Student: The target is a pyridoxamine 5'-phosphate oxidase family protein: MGKVYSEIDGRLRDFIAAQPVFFVATAPSGAEGHVNVSPKGMRGTFVILGPHRVAYLDYHGSGAETIAHLRDNGRITLMFCAFDGPPKIVRLHGRGSSVAVTDADFADRLAEFPAPPDVHAVRAVITVEVQRVSDSCGYAVPLMDFRAERDLLLTSHSRRTADDLVTYRATKNAASIDGLPVF

The starting minibinder is: MKTRAELNALFKEHHVEPAKPTIDAYVAARERKAKKAGEPFDADEVFLTVLGNQAETVARYRERRR

The predicted pose of the binder on its target:
């Protein structure tokens, strides 16, 4: 039986911080649009800013749907689940916003992260105002051992200039699969 | 403690010049945040930490291409 919490408390903070990957779900407002789910979790890319506020770094690559959906309606869920130790799923439901690399306050959003990897490759900072915090049992989530982070996303961008990344966004990240604008 | 000239030379040595403007802006924003909070801040230490992350990524990139 799951619980609903009034806020992200200390035990939930520890659980959330321990997970090597989490999943981000967003959807467009229209009945015909497609739900997006993106895996995230690179070390240094997620922060808990307060009992109802979290943020993560969104890098150039796939999954620009998240930004388009947040622009469209703001609905977002983050899901964390245990792959070792006691089973548990934690969901954070809320309203998200995006501060793009081109926005005036991007550096201030980025400064919320104490050790961000490969900062030039960040496309946006996603901030979530958390409205509902819940857990559930997670009994069917398999046990897995963490081995290592992949680094191919970051290495693929490692020698790109700011102008290269402008081109990347204009050609790869301009619209969602449903044609909604990302930026 | 390294000078700014020495820190800038590290960008070239580690082939991370594209990241320099963002790293500089990040360090400046971290300093503003620390000052507002009344916390100590070592700009060169933070710079070296973020530079190290970029240099490690470039090193792994170069290993794959050999």
């Amino acid at each position: 039986m799951g619980k609903v919490y009034s806020e992200i408390d200390g035990r939930l903070r520890d659980f959330i911080a321990a997970q090597p990957v989490f999943f981000v779900a967003t959807a467009p407002s229209g009945a015909e649009g497609h739900v997006n789910v993106s895996p995230k979790g690179m070390r240094g890319t997620f922060v808990i800013l307060g009992p109802h506020r979290v943020a993560y770094l969104d890098y150039h690559g796939s999954g620009a749907e998240t930004i388009a959906h947040l622009r469209d309606n703001g609905r977002i869920t983050l899901m964390f689940c245990a792959f070792d130790g006691p089973p548990k799923i934690v969901r954070l439901h809320g309203r998200g916003s995006s501060v793009a690399v081109t926005d005036a306050d991007f550096a201030d959003r980025l400064a919320e992260f104490p050790a961000p990897p490969d900062v030039h490759a960040v496309r946006a900072v996603i901030t979530v105002e958390v409205q509902r915090v819940s857990d559930s049992c997670g009994y069917a989530v398999p046990l897995m051992d963490f081995r290592a982070e992949r680094d191919l996303l970051l290495t693929s961008h490692s020698r790109r200039t700011a102008d290269d990344l402008v081109t990347y966004r204009a050609t790869k990240n301009a619209a969602s699969i449903d044609g909604l604008p990302v930026f | 403690m390294k000078t700014r000239a020495e820190l800038n030379a590290l960008f070239k040595e580690h082939h991370v010049e594209p990241a320099k403007p963002t790293i500089d802006a990040y360090v400046a924003a971290r300093e503003r945040k620390a000052k507002k909070a009344g916390e100590p801040f070592d700009a060169d230490e933070v710079f070296l930490t973020v530079l190290g992350n970029q240099a490690e990524t470039v090193a792994r990139y170069r290993e794959r291409r050999r």

Tutor: Every structure and effect here comes from comparing computed models of the complex, not from measurement.

Student: Does the binder variant with K2L, L51F and T57V lose affinity for the target?

Tutor: Yes, predicted affinity falls sharply, so the starting design remains our reference. Binder K2, in a loop, and L51, in helix 3, make no lasting target contact. T57, also in helix 3, hydrogen-bonds to target D118 and rests against L154 and T155. Valine cannot make that bond, but the variant has no reliable placement, and no single mutation can be blamed.

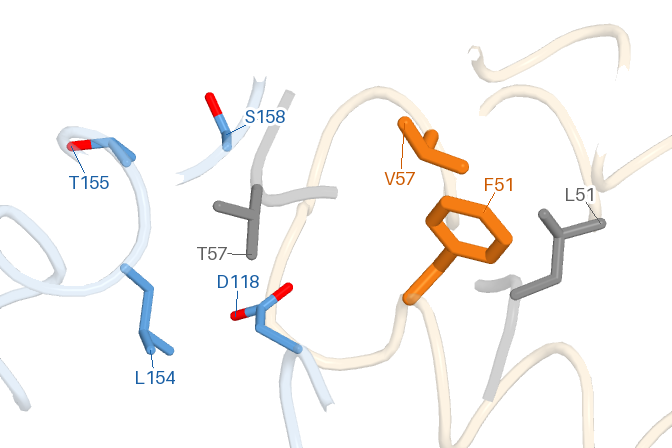
T57V and L51F overlaid on the reference pose near target D118, L154 and T155, with old side chains gray, new ones orange and target residues blue. Throughout, dashed lines are the polar contacts of just the one model drawn; the text goes by what most predictions agree on, which may be fewer bonds.

Student: Following A29Y, how does the binder compare with the reference?

Tutor: It is predicted to bind far worse. Binder A29, in helix 2, sits against target A107, and with tyrosine no convincing complex emerges. A spot that suits a methyl group probably lacks room for a ring.

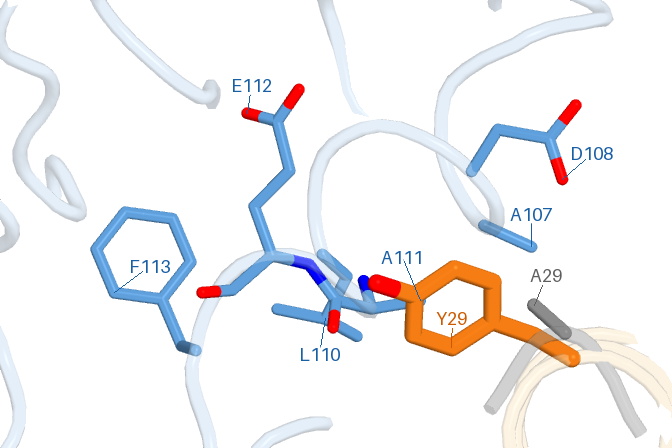
A29Y overlaid on the reference pose near target A107, D108 and A111.

Student: Would A19G, R60A and R64K hurt how this binder sticks?

Tutor: Yes, they're predicted to hurt badly, leaving its position uncertain. Binder loop residue A19 touches target H120. In helix 3, R60 and R64 form salt bridges with target D151, and R64 also meets target L152 and hydrogen-bonds to T155. Glycine loosens a loop, alanine removes a charge and lysine offers fewer hydrogen bonds, so any of them could contribute.

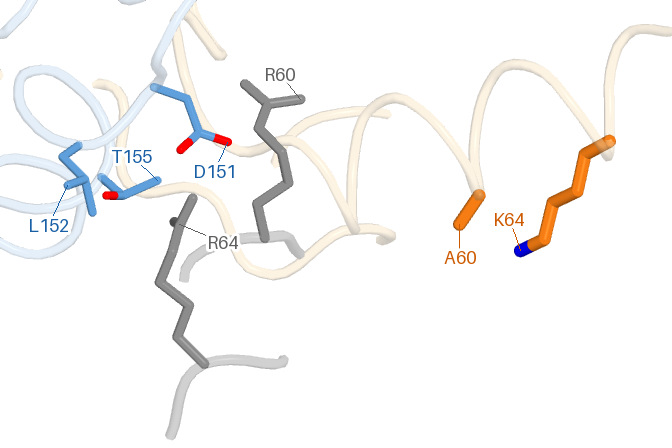
R64K and R60A overlaid on the reference pose near target D151, L152 and T155.

Student: If we make Y26V, do we lose affinity?

Tutor: Yes, computed affinity drops steeply. Binder Y26, in helix 2, lies against target L110, A111 and P116 and hydrogen-bonds to the backbone of F113 and P114. Valine has neither the reach nor the hydroxyl, which probably explains why the variant finds no dependable fit.

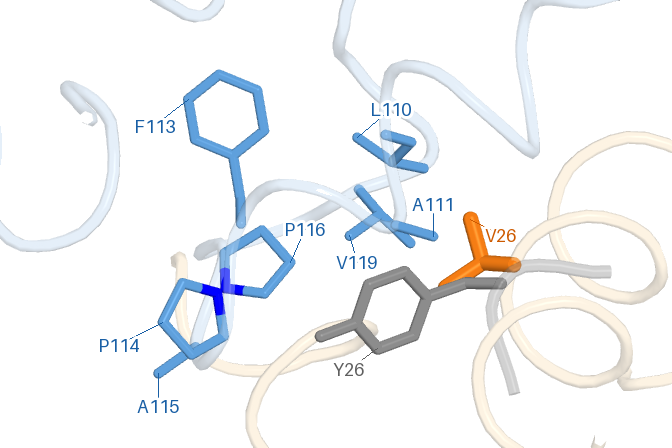
Y26V overlaid on the reference pose near target L110, A111, F113, P114 and P116.

Student: Would you expect A29F to help the binder engage the target?

Tutor: No, I'd expect it to hinder engagement severely. The alanine's contact with target A107 again gives way to an uncertain complex. Since phenylalanine and tyrosine both fare badly, bulk is a likelier cause than the hydroxyl.

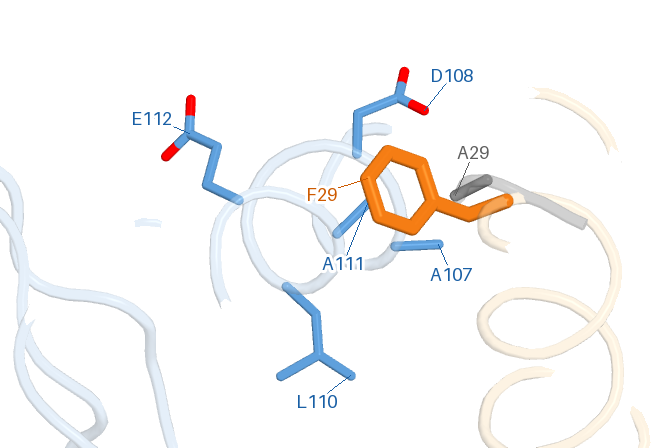
A29F overlaid on the reference pose near target A107, D108 and A111.

Student: Is complex formation favoured or disfavoured by T57A?

Tutor: Disfavoured, in the prediction. Alanine loses threonine's hydrogen bond and packing with target D118, and only grazes D151, L154 and T155. Binder Q54 also loses its hydrogen bonds to target D118 and H120. A new bond from the binder's H15 backbone to target R159 apparently doesn't compensate. Position 57 seems to need more than a methyl group.

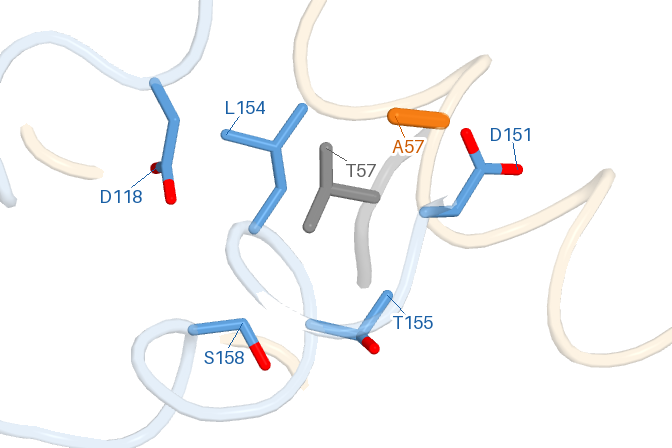
T57A with target D118, D151, L154 and T155.

Student: Does the V58D variant lose affinity?

Tutor: Yes, a large loss is predicted. Binder V58, in helix 3, only brushes target S158, and the aspartate variant can't be placed reliably. So faint a contact explains little, though a charge partly shielded from water could be costly.

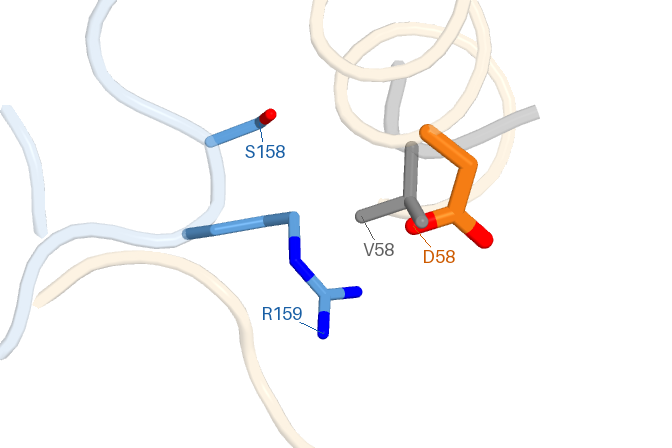
V58D overlaid on the reference pose near target S158 and R159.

Student: Following A29R, R30L and R60I, how does binding compare with the reference?

Tutor: It is modelled as far worse, with no trustworthy arrangement. Arginine puts bulk beside target A107. Binder R30, in helix 2, touches target A111 and hydrogen-bonds to the P114 backbone, a bond leucine's side chain cannot make. Isoleucine at 60 cannot keep the salt bridge to target D151. This step doesn't separate those possible costs.

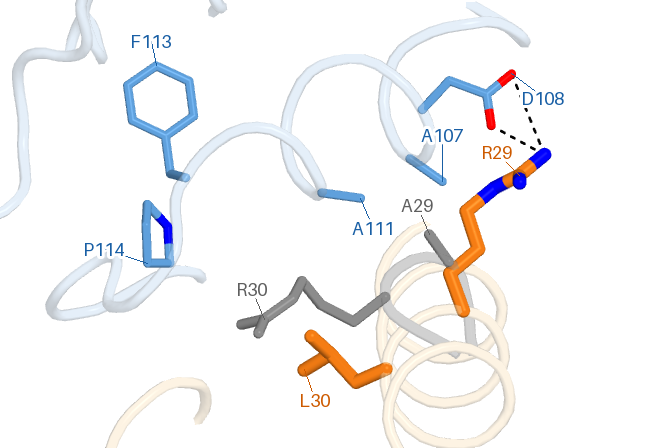
A29R and R30L with target A107, A111 and P114.

Student: Would L7I, T57V and A59R hurt how the binder sticks?

Tutor: No, they're predicted to help greatly, and this variant becomes the reference. Binder positions 7, in helix 1, and 59, in helix 3, have no lasting target contact before or after. V57 gives up the hydrogen bond but still nestles against target D118, L154 and T155, plausibly because valine keeps threonine's branched shape and suits the nonpolar leucine.

Elsewhere, target R159 gains a hydrogen bond to the binder's H14 backbone and contact with binder V16, while binder Y26 and Q54 lose bonds to the target backbone at P114 and D118. T57V was also in the unfavourable first step, so the credit belongs to the combination.

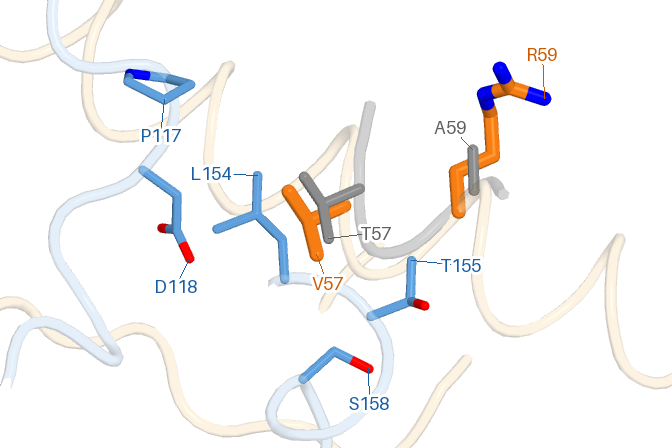
T57V and A59R with target D118, L154 and T155.

Student: If we make A19Q, Q54V and V57M, do we lose affinity?

Tutor: Yes, predicted affinity falls. Binder Q19 keeps the contact with target H120 and adds a hydrogen bond to the S158 backbone. But where binder Q54, in helix 3, leans on target D118 and H120, valine scarcely reaches P117 and D118. Binder M57 keeps target L154 and T155 while trading D118 for D151. Thinner contact with the target loop may outweigh the new bond.

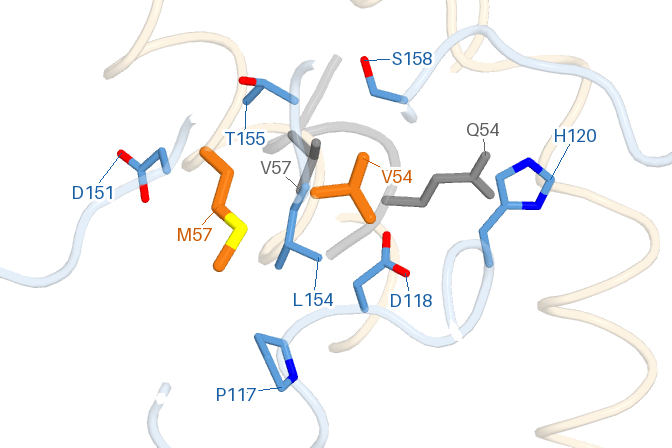
V57M and Q54V with target D118, H120, D151, L154 and T155.

Student: Would you expect K33G, N53E and Q54M to help engagement?

Tutor: No, they're expected to hinder it greatly, and no clear binding position remains. Binder K33 touches target A111 and lies near R109. Glycine removes that pairing of positive charges but may destabilise helix 2. Binder N53, in helix 3, hydrogen-bonds to the target's P116 backbone and touches P117, and glutamate cannot donate that bond. Methionine at 54 may also disturb the fit against target D118 and H120.

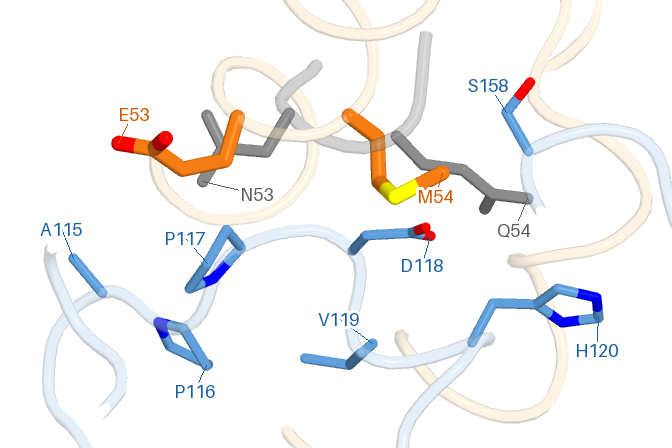
N53E and Q54M with target P116, P117, D118 and H120.

Student: Is complex formation favoured or disfavoured by E13K?

Tutor: It is computed to be disfavoured. Neither glutamate nor lysine at this helix 1 position has a steady partner on the target, so contacts don't explain it. Reversing the charge might affect the binder's own fold.

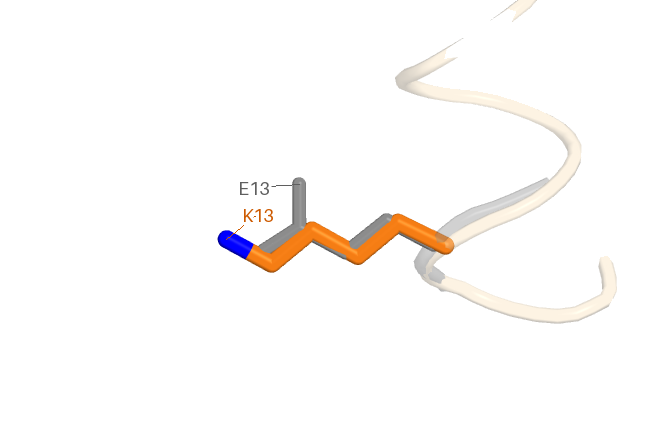
E13K, with no target residue close enough to be drawn.

Student: Does the K2L variant lose affinity?

Tutor: No, it gains predicted affinity and becomes the reference. Neither residue in this binder loop holds the target, and binder Q54 and V57 actually lose contact with target D118, so the interface offers no obvious reason. With K2L and T57V both now accepted, L51F becomes the main suspect in the first step, though the surrounding sequence differs.

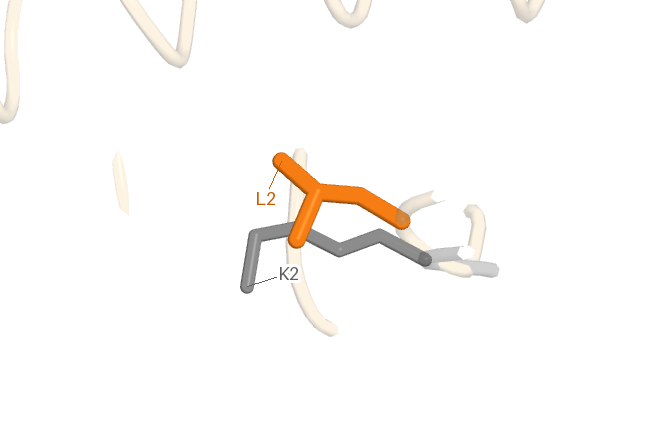
K2L, with no target residue close enough to be drawn.

Student: Following V16Y, N53E and R64Y, how does the binder compare with that reference?

Tutor: Its predicted binding is far worse. Binder loop position 16 shifts from target R159 to S158. Binder E53 loses the bond to the target's P116 backbone and only skims P117. Binder Y64 gives up both the salt bridge with target D151 and contact with L152. The lost polar interactions are plausible causes, although N53E again comes with other mutations.

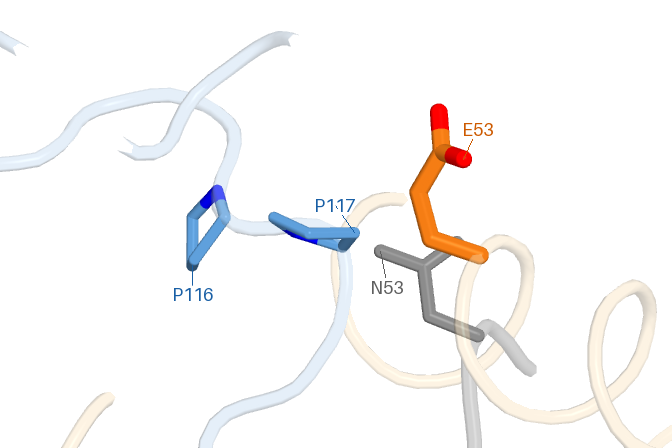
N53E with target P116 and P117.

Student: Would H14E, R30Y and Y61K hurt how the binder sticks?

Tutor: Yes, they're predicted to hurt a great deal. Binder E14, in helix 1, keeps the backbone bond to target R159 and adds a salt bridge. However, binder Y30 retains target A111 but loses P114. In helix 3, Y61 lies against target T155 and R159; lysine hydrogen-bonds to the T155 backbone but brings positive charge near R159, as binder R65 now does too. Repulsion and the lost hold on the target loop may outweigh the gains.

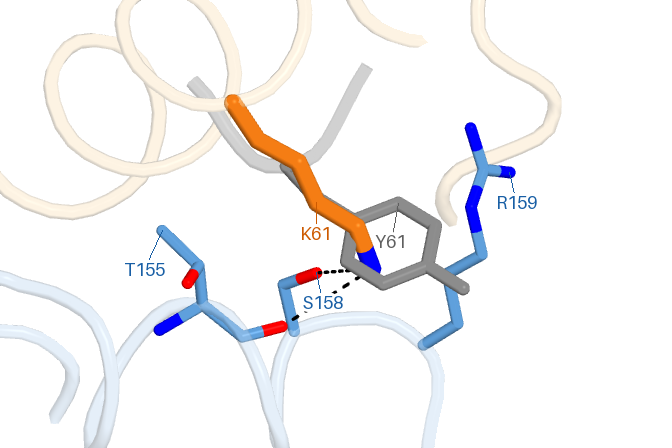
Y61K with target T155, S158 and R159.

Student: Which design comes out best overall?

Tutor: The one carrying K2L, L7I, T57V and A59R. Its interface is confidently modelled, and it is predicted to bind far better than the start: MLTRAEINALFKEHHVEPAKPTIDAYVAARERKAKKAGEPFDADEVFLTVLGNQAEVVRRYRERRR

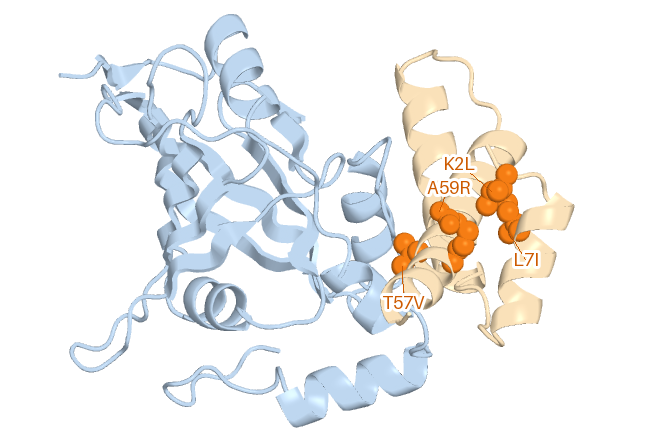
The final complex, with the target pale blue, the binder pale orange and the side chains changed by K2L, L7I, T57V and A59R as orange spheres.

Student: So what does this target want from a binder?

Tutor: On binder helix 2, the predictions favour a small residue at 29 against target A107, and tyrosine at 26 to cover target L110, A111 and P116 and bond to the F113 backbone. On helix 3, they favour a compact branched residue at 57 against target L154 and T155.

The evidence elsewhere comes from combined mutations and is less certain. It favours hydrogen-bond donors at binder R30 and N53 for the target's loop backbone, Q54 beside target H120, a positive R64 for target D151, and V16 and Y61 against target R159.

The predictions discourage rings at binder position 29, shrinking 26 or 57, aspartate at 58 and lysine at 13, and more tentatively phenylalanine at 51, glutamate at 53 and lysine at 61. They also favour leucine at 2, so positions outside the interface deserve attention too.